Researcher: The target is protein GrpE from Bacillales: MNVEDKEAAHVENGADEVNEAEDGQSEAPPSEAESGASPEREEDKTPHRERLEELEKHVSKLERELSEMKDRYLRVQADLENFRRRTRKEKEEQAKYAALPVVKALLPALDNLERALDAARSENASSDGLGQGVEMVTKQMFDILKEFGLESIPSVGEPFNPEFHEAVMTVESEEHESGTVVEELQKGYLLKDRVIRPAMVKVSQ

The starting design is an 80-residue minibinder: SSPSGSGLSKKERKREATKETTPGLEDALQINIDTLQDMIANDNEPDEEIAAMMKRLRAKIIELIRSLIMLIRAFKKQLQ

Here is the predicted structure of the unmutated complex.
């Protein structure tokens, strides 16, 4: 029995063999024994049994730790998925009104274009094309903004509604019932379901 | 039909009305372009997809406003 090699032990504790290999160049006489053959063999048998029990305990511990790590990994994955779901909902809500700053910046331009179109219509009795060109491009601009949810607030002929209209004066009108919008002084606008600016109107008494 | 504004021809009244309206509108539209360009340059939107969409929207609107300015300028040249 050549098990003596006390190097033993280790099968793998070893890393054992680690350095011993250097001095192990002393020849490997093939005379080795079957398990536990020499006196040390009995002693070796006893330590080997204790080492097997320690290894079994160590394996069980590692298996429990691996299971705990798997459980933790699954919880982290679930938390990540929940975070992604919340973030997607927040992004969708943010995108809903993303055009709001652009539309607010453009309101003076829309007002100026409407004034220019009104002036051009006063001159269009002479058949000039500037008003038609301005109107066409202005409509293209409005159509683009409508794709993002811009709408004008209906006003003339509608019942006055303080959520959408701001009355700057009241007038008497025989053509409209009391509390009706009779004239729009400044266009109001909605972005989706949010009033950006109420329409400024005259209301009948 | 009594001429409105005796002393001025129909063509002269048209030129005067256009002059008063057109220069103010052109300058106002240019200010709007400058505002939109500043918004592009100062955009701090963290979502890259939303930022790209808004940049494209602003660029489209700027292009349309430039077309309006060109139309106004061409009309002013026709009246000269």
């Amino acid at each position: 029995m050549n098990v003596e090699d006390k190097e033993a032990a280790h099968v793998e504790n070893g890393a054992d063999e680690v350095n011993e290999a250097e001095d192990g160049q002393s020849e490997a006489p093939p005379s080795e024994a079957e398990s536990g053959a020499s006196p040390e063999r009995e002693e070796d048998k006893t330590p080997h049994r204790e080492r097997l029990e320690e290894l079994e305990k160590h394996v069980s511990k590692l298996e429990r730790e691996l299971s705990e790590m798997k459980d933790r990994y699954l919880r982290v994955q679930a938390d990540l998925e929940n975070f992604r779901r919340r973030t997607r909902k927040e992004k969708e809500e943010q995108a809903k009104y993303a055009a709001l700053p652009v539309v607010k910046a453009l309101l003076p331009a829309l007002d100026n274009l409407e004034r220019a179109l009104d002036a051009a219509r006063s001159e269009n009795a002479s058949s000039d094309g500037l008003g038609q060109g301005v109107e066409m491009v202005t409509k293209q601009m409005f159509d683009i903004l409508k794709e993002f949810g811009l709408e004008s607030i209906p006003s003339v002929g509608e019942p006055f509604n303080p959520e959408f209209h701001e009355a700057v004066m009241t007038v008497e009108s025989e053509e409209h019932e009391s509390g009706t919008v009779v004239e729009e002084l400044q266009k109001g606008y909605l972005l989706k379901d949010r009033v950006i600016r109420p329409a400024m109107v005259k209301v009948s008494q | 039909s009594s001429p409105s504004g005796s002393g001025l021809s129909k063509k002269e009244r048209k030129r005067e009305a256009t002059k008063e309206t057109t220069p103010g509108l052109e300058d106002a539209l240019q200010i709007n372009i400058d505002t939109l360009q500043d918004m592009i340059a100062n955009d701090n939107e963290p979502d890259e997809e939303i930022a790209a969409m808004m940049k494209r929207l602003r660029a489209k609107i700027i292009e349309l406003i430039r077309s309006l300015i060109m139309l106004i300028r061409a009309f002013k040249k026709q009246l000269q």

How does it sit?

Modeller: Every structure and outcome here is computed, not measured. The binder lays two helices against a largely helical, hydrophobic surface. Its second helix makes most of the contacts, from Ile50 on target Ala95, through Leu57 on target Val102 and Phe148, to Phe75 on target Leu130. Its first helix contributes Leu25 and Met39, while its Asp47 and Glu49 form salt bridges with target Lys91.

Researcher: With p.Ile50Asp, would the binder hold on more firmly?

Modeller: No, far less firmly, the prediction says. Ile50 rests on target Gln94 and Ala95, and the variant has no reliable pose. A short, charged side chain probably cannot replace that nonpolar packing.

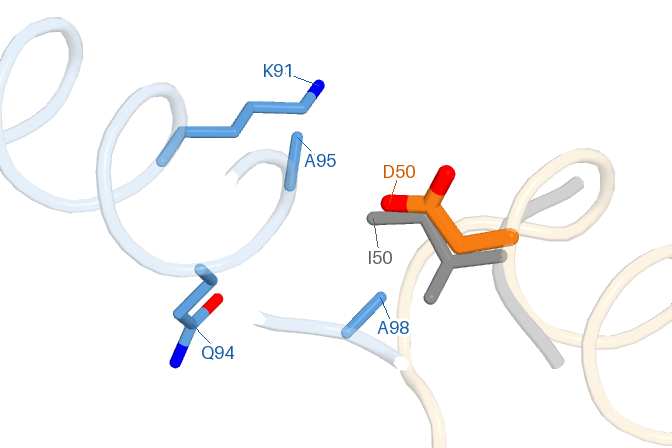
Close-up of p.Ile50Asp near target Lys91, Gln94, Ala95 and Ala98, with the old side chain gray, the new one orange and target residues blue. Only one of the repeated predictions is pictured each time, with dashes for its possible hydrogen bonds; the text goes by what most predictions agree on, which may be fewer bonds.

Researcher: Would skipping p.Leu29Ala mean missing a better binder?

Modeller: No, predicted binding declines steeply. Leu29 only grazes target Leu113, which hardly explains why the complex becomes uncertain. It may help hold the binder's own helices together.

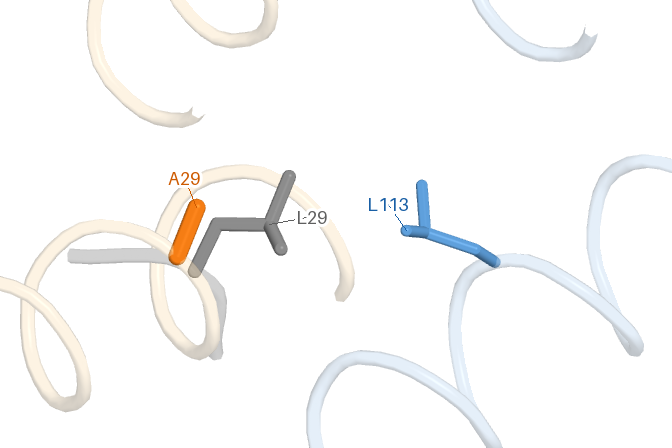
Close-up of p.Leu29Ala with target Leu113.

Researcher: How does p.Met39Val alter recognition of the target?

Modeller: Predicted recognition worsens. Methionine lies against target Pro101 and Val102, whereas valine reaches only Pro101, suggesting that length matters. Binder Glu49 also loses its salt bridge.

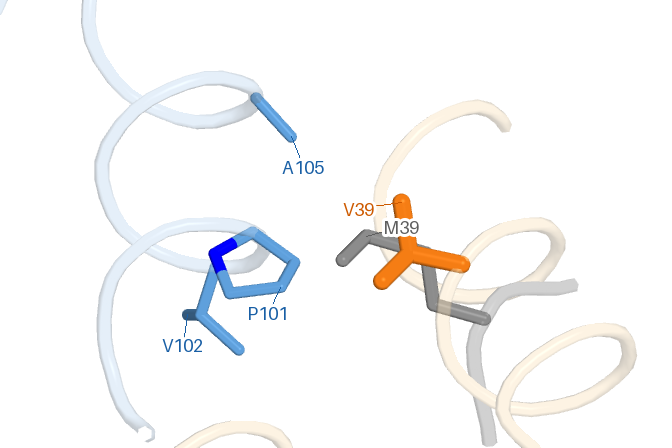
Close-up of p.Met39Val with target Pro101, Val102 and Ala105.

Researcher: Does p.Leu57Val weaken or strengthen the association?

Modeller: It is predicted to weaken it greatly, leaving no dependable pose. Leu57, in the second helix, spans target Val102 and Phe148. Valine's shorter, beta-branched shape presumably fits that space poorly.

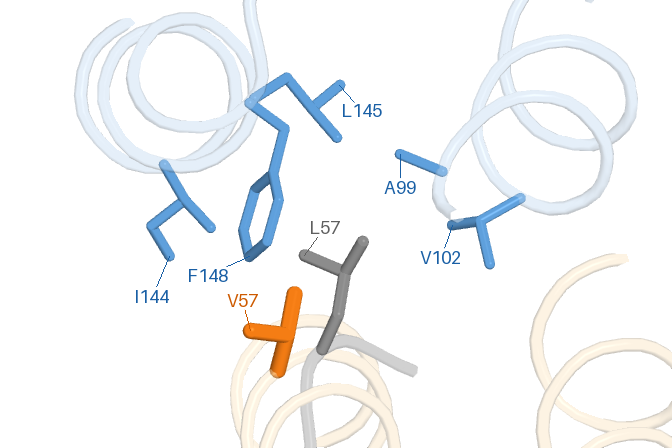
Close-up of p.Leu57Val with target Val102, Ile144 and Phe148.

Researcher: Is binding gained or reduced with p.Met39Phe/p.Lys60Glu/p.Ile65Arg?

Modeller: Sharply reduced, by prediction, and the placement becomes uncertain. A rigid ring replaces flexible Met39, Lys60 reverses charge beside target Ile144, and a charge replaces Ile65, which brushes target Leu106 and Met141. Any of them could be responsible.

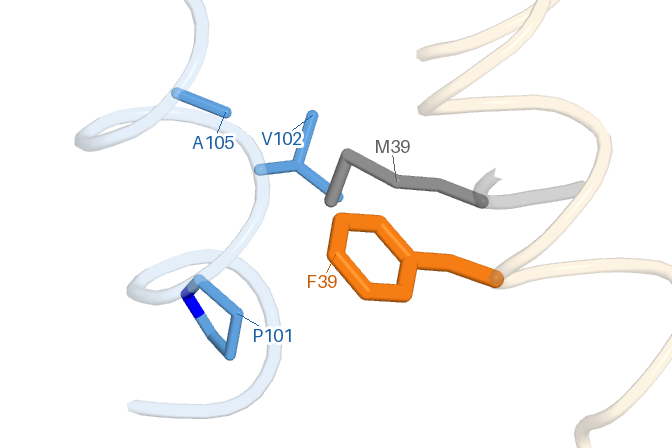
Close-up of p.Met39Phe with target Pro101, Val102 and Ala105.

Researcher: In which direction does p.Leu25Phe/p.Leu57Val/p.Ile61Glu push binding?

Modeller: Far downward in the model, with no settled pose. Leu25 sits on target Asn112, and Ile61 on target Leu106 and Leu145, an unpromising place for a charge. But p.Leu57Val is damaging alone, so the other two cannot be judged.

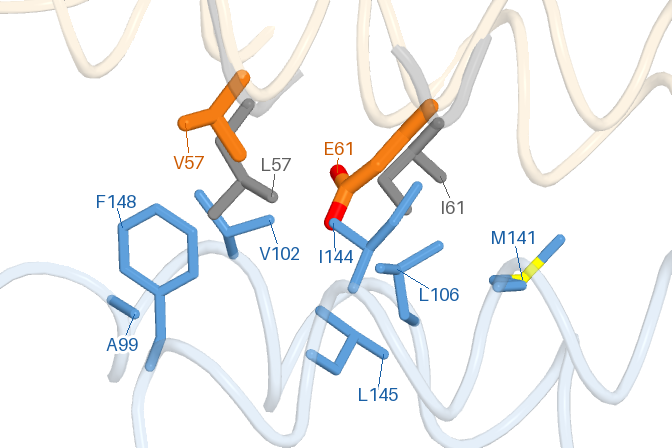
Close-up of p.Ile61Glu and p.Leu57Val laid onto the earlier pose, with target Val102, Leu106, Leu145 and Phe148.

Researcher: Would p.Leu57Ile give a firmer hold?

Modeller: No, a much looser one is predicted, without a trustworthy pose. Isoleucine matches leucine's size but, like valine, branches next to the backbone. Shape therefore seems to matter against target Val102 and Phe148.

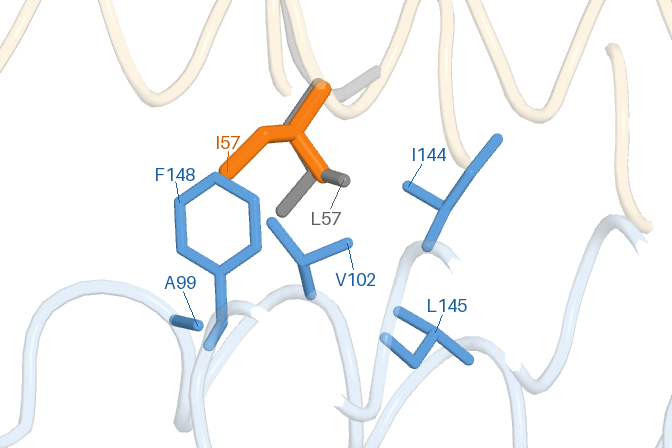
Close-up of p.Leu57Ile laid onto the earlier pose, with target Val102, Ile144 and Phe148.

Researcher: If I leave out p.Leu29Ala/p.Glu49Ala/p.Lys60Glu, do I miss an improvement?

Modeller: No, computed binding falls a long way and the pose is unresolved. Alanine cannot keep Glu49's salt bridge to target Lys91, and position 60 again turns acidic, but p.Leu29Ala alone could account for the drop.

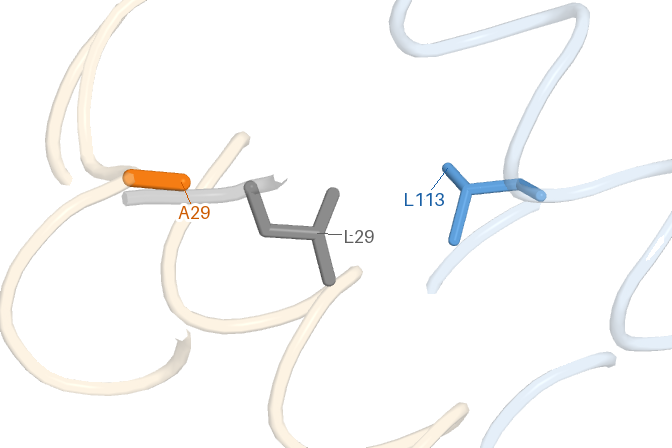
Close-up of p.Leu29Ala laid onto the earlier pose, with target Leu113.

Researcher: What does p.Ile50Ala do to recognition?

Modeller: Predicted recognition worsens greatly, with no convincing pose. Since uncharged alanine fares badly just as aspartate does, the likely problem is losing isoleucine's bulk against target Gln94 and Ala95.

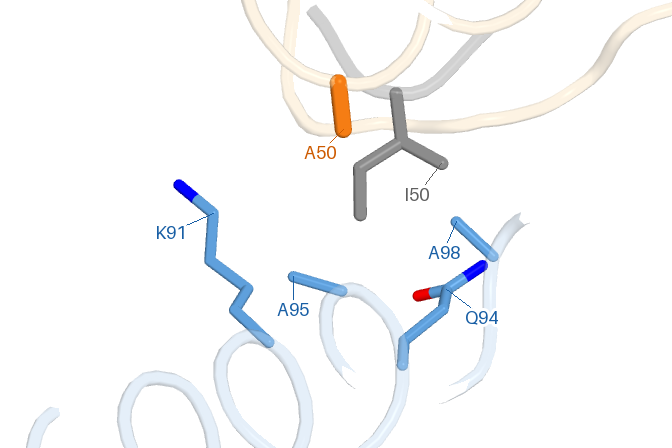
Close-up of p.Ile50Ala with target Gln94, Ala95 and Ala98.

Researcher: Is the association stronger or weaker with p.Ala28Glu/p.Leu71Pro?

Modeller: Much weaker, as modelled, and no clear pose emerges. Ala28 skims target Asn112, while Leu71 covers target Gly133. Proline probably disrupts the second helix, though glutamate's share is unknown.

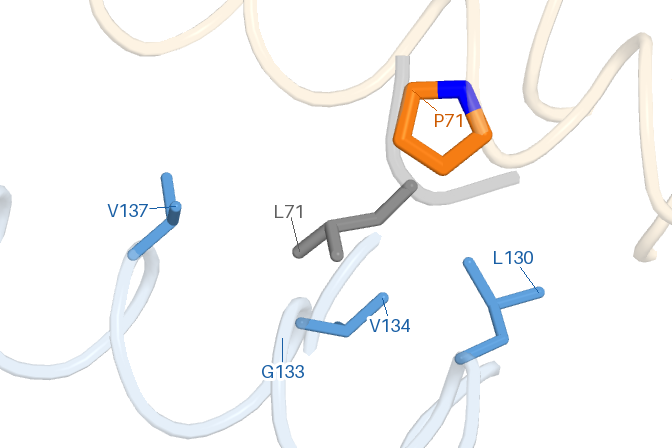
Close-up of p.Leu71Pro with target Leu130, Gly133, Val134 and Val137.

Researcher: Does p.Lys10Pro/p.Asn32Asp/p.Glu49Asp gain or lose binding?

Modeller: It loses a great deal of predicted binding, and the placement is doubtful. Lys10 has no stable target contact, Asn32 lightly touches target Ala105 and Ala109, and Glu49 pairs with target Lys91. A helix-breaking proline, a charge near nonpolar surface or a shortened acid could each hurt.

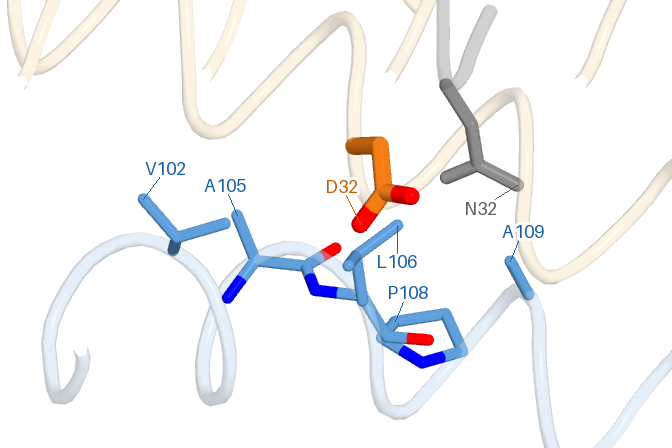
Close-up of p.Asn32Asp laid onto the earlier pose, with target Ala105, Leu106 and Ala109.

Researcher: Which way does p.Leu25His/p.Glu49Met/p.Arg58Lys move binding?

Modeller: Steeply downward in the prediction, with no reliable pose. The substitutions change the side chains meeting target Asn112, Lys91 and Val102, respectively, and their effects cannot be separated. The starting design remains the best design so far.

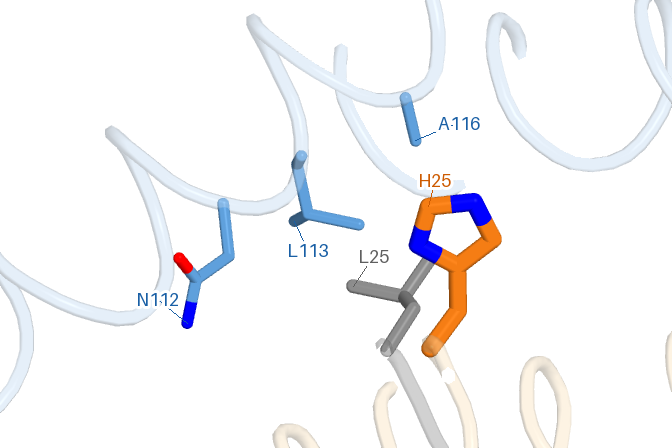
Close-up of p.Leu25His with target Asn112, Leu113 and Ala116.

Researcher: Would the binder grip more firmly with p.Pro23Ala/p.Gly24Ala?

Modeller: Yes, it is predicted to grip far more firmly, and becomes the best design so far. Neither position contacts the target steadily, before or after. Proline and glycine both unsettle helices, while alanine favors them, so the pair may stabilize the first helix.

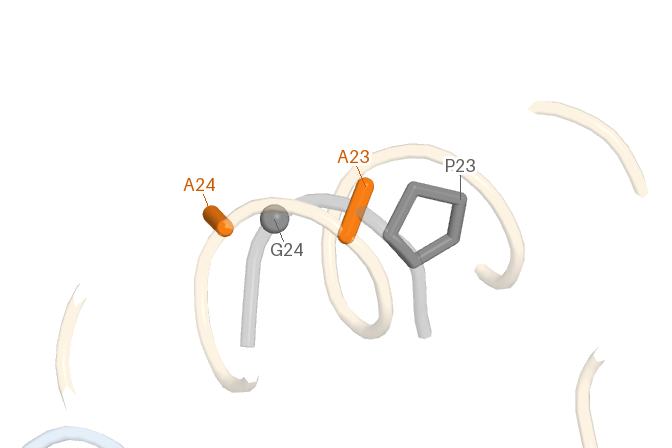
Close-up of p.Pro23Ala/p.Gly24Ala, with no target residue near enough to draw.

Researcher: Would passing over p.Asn32Val/p.Ser67Asp/p.Ala74Gly cost me a better binder?

Modeller: Yes, predicted binding improves, so all three carry forward. Asn32, by now resting on target Ala109, gives way to a valine on target Leu106, a plausible hydrophobic match. Asp67 just reaches target Val137, where serine had no steady contact, and position 74 stays clear of the target. Binder Leu36 gains target Val102 and binder Leu57 gains target Ala99, while binder Met54 leaves target Phe148. No single substitution can take the credit.

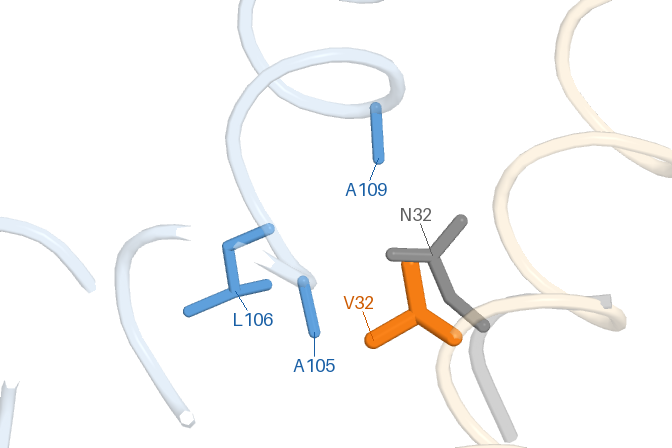
Close-up of p.Asn32Val with target Ala105, Leu106 and Ala109.

Researcher: How does recognition change with p.Val32Tyr/p.Phe75Met?

Modeller: It is predicted to worsen greatly against the best design so far, and the pose becomes uncertain. Tyrosine may be too large for valine's place on target Leu106, and methionine removes the ring on target Leu130. Either or both could matter.

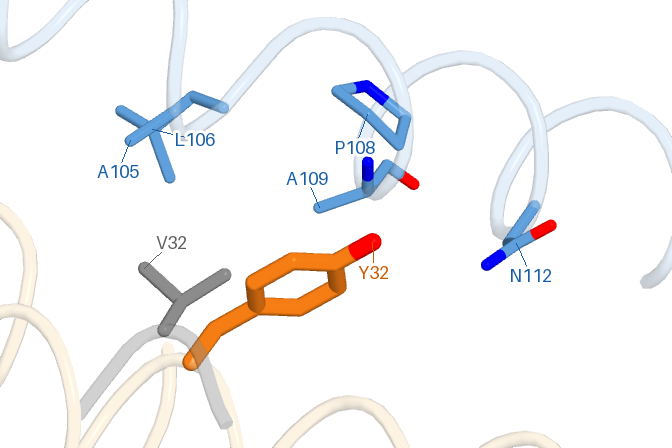
Close-up of p.Val32Tyr with target Ala105, Leu106 and Ala109.

Researcher: Does p.Lys77Ala strengthen or weaken the association?

Modeller: Neither, by prediction, so it is not kept. Position 77, late in the second helix, has no lasting target contact with either side chain. Binder Met54 regains target Phe148, without evident benefit.

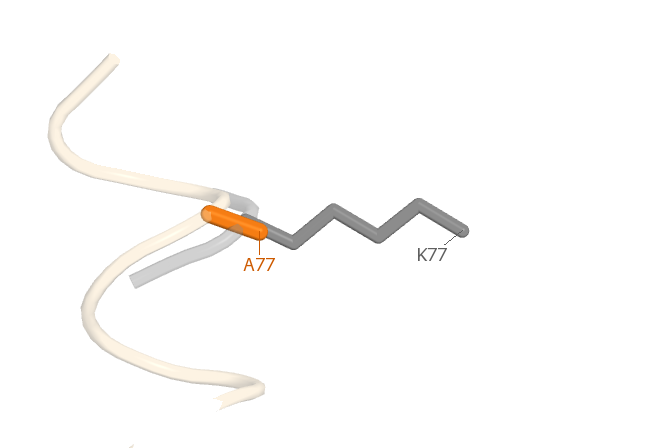
Close-up of p.Lys77Ala, with no target residue near enough to draw.

Researcher: Is binding gained or reduced with p.Phe75Leu?

Modeller: Predicted binding is reduced, so phenylalanine stays. Both side chains lie on target Leu130, so the contacts alone don't explain it. The broader ring may cover that patch better.

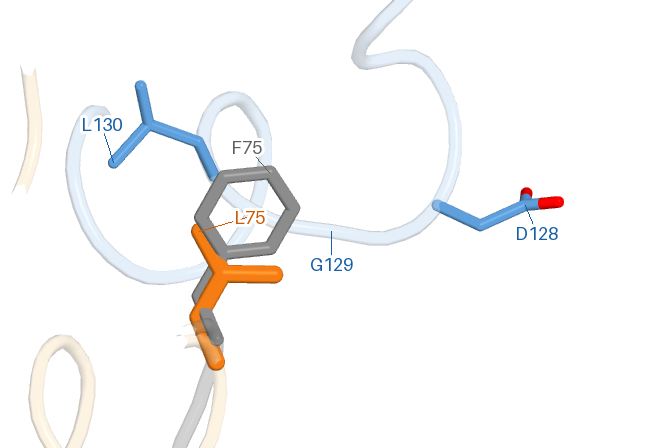
Close-up of p.Phe75Leu with target Asp128, Gly129 and Leu130.

Researcher: In which direction does p.Gln37Lys push binding?

Modeller: Upward in the prediction, and it is kept. Neither side chain at this first-helix position touches the target steadily, but the pose shifts. Binder Arg13 gains packing and a salt bridge with target Glu123, and binder Thr21 hydrogen-bonds to the backbone of target Ala120. Binder Leu25 leaves target Asn112 and Leu113, and binder Leu36 leaves target Val102. How lysine causes this is unclear.

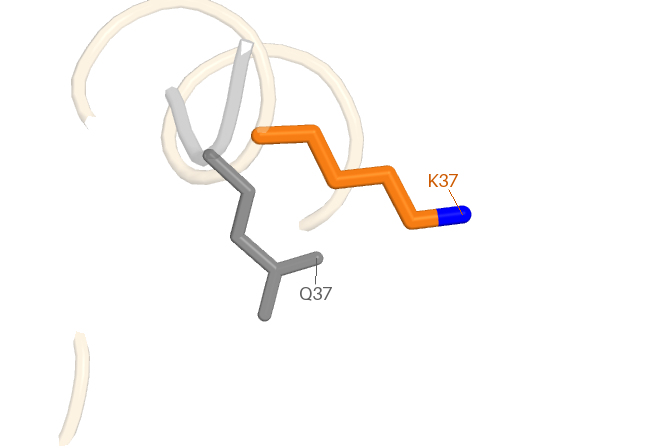
Close-up of p.Gln37Lys, with no target residue near enough to draw.

Researcher: Which design is best overall?

Modeller: The one from that round, carrying p.Pro23Ala/p.Gly24Ala/p.Asn32Val/p.Gln37Lys/p.Ser67Asp/p.Ala74Gly. It has a confident modelled interface and is predicted to bind far better than the start.

Its sequence is: SSPSGSGLSKKERKREATKETTAALEDALQIVIDTLKDMIANDNEPDEEIAAMMKRLRAKIIELIRDLIMLIRGFKKQLQ

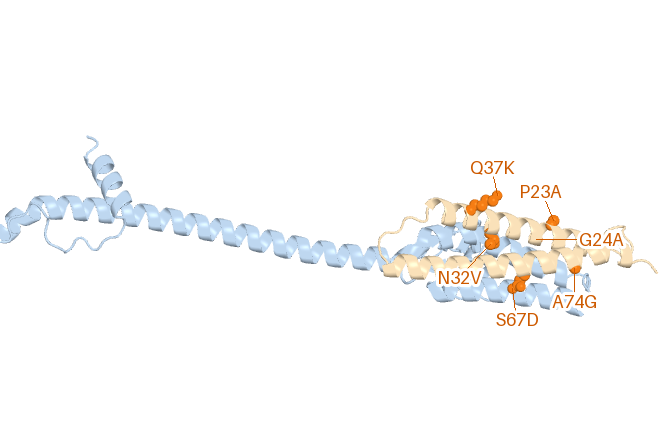
The final complex, with the target pale blue, the binder pale orange and side chains that differ from the start as orange spheres.

Researcher: So what does this target want from a binder?

Modeller: The predictions favor two well-formed helices with closely fitted hydrophobic side chains. Single substitutions support bulky Ile50 against target Ala95 and Ala98, leucine specifically at 57 against target Val102 and Phe148, long Met39 against target Val102, and aromatic Phe75 against target Leu130. Binder Leu29 matters too, despite little contact. Binder Leu64, Leu68 and Leu71 extend the packing along target Gly133 to Met141.

In the first helix, the predictions favor alanines at 23 and 24, Val32 and Lys37, though only the lysine is assessed alone. Polar pairs line the final interface: binder Arg13, Asp27, Asp47, Lys60 and Asp67 meet target Glu123, Arg115, Lys91, Glu147 and Gln140, respectively.

The predictions argue against shrinking the hydrophobic anchors or using a beta-branched residue at 57. More tentatively, because the evidence comes from combined substitutions, they disfavor prolines within the helices, new charges against nonpolar surface and a large ring at 32.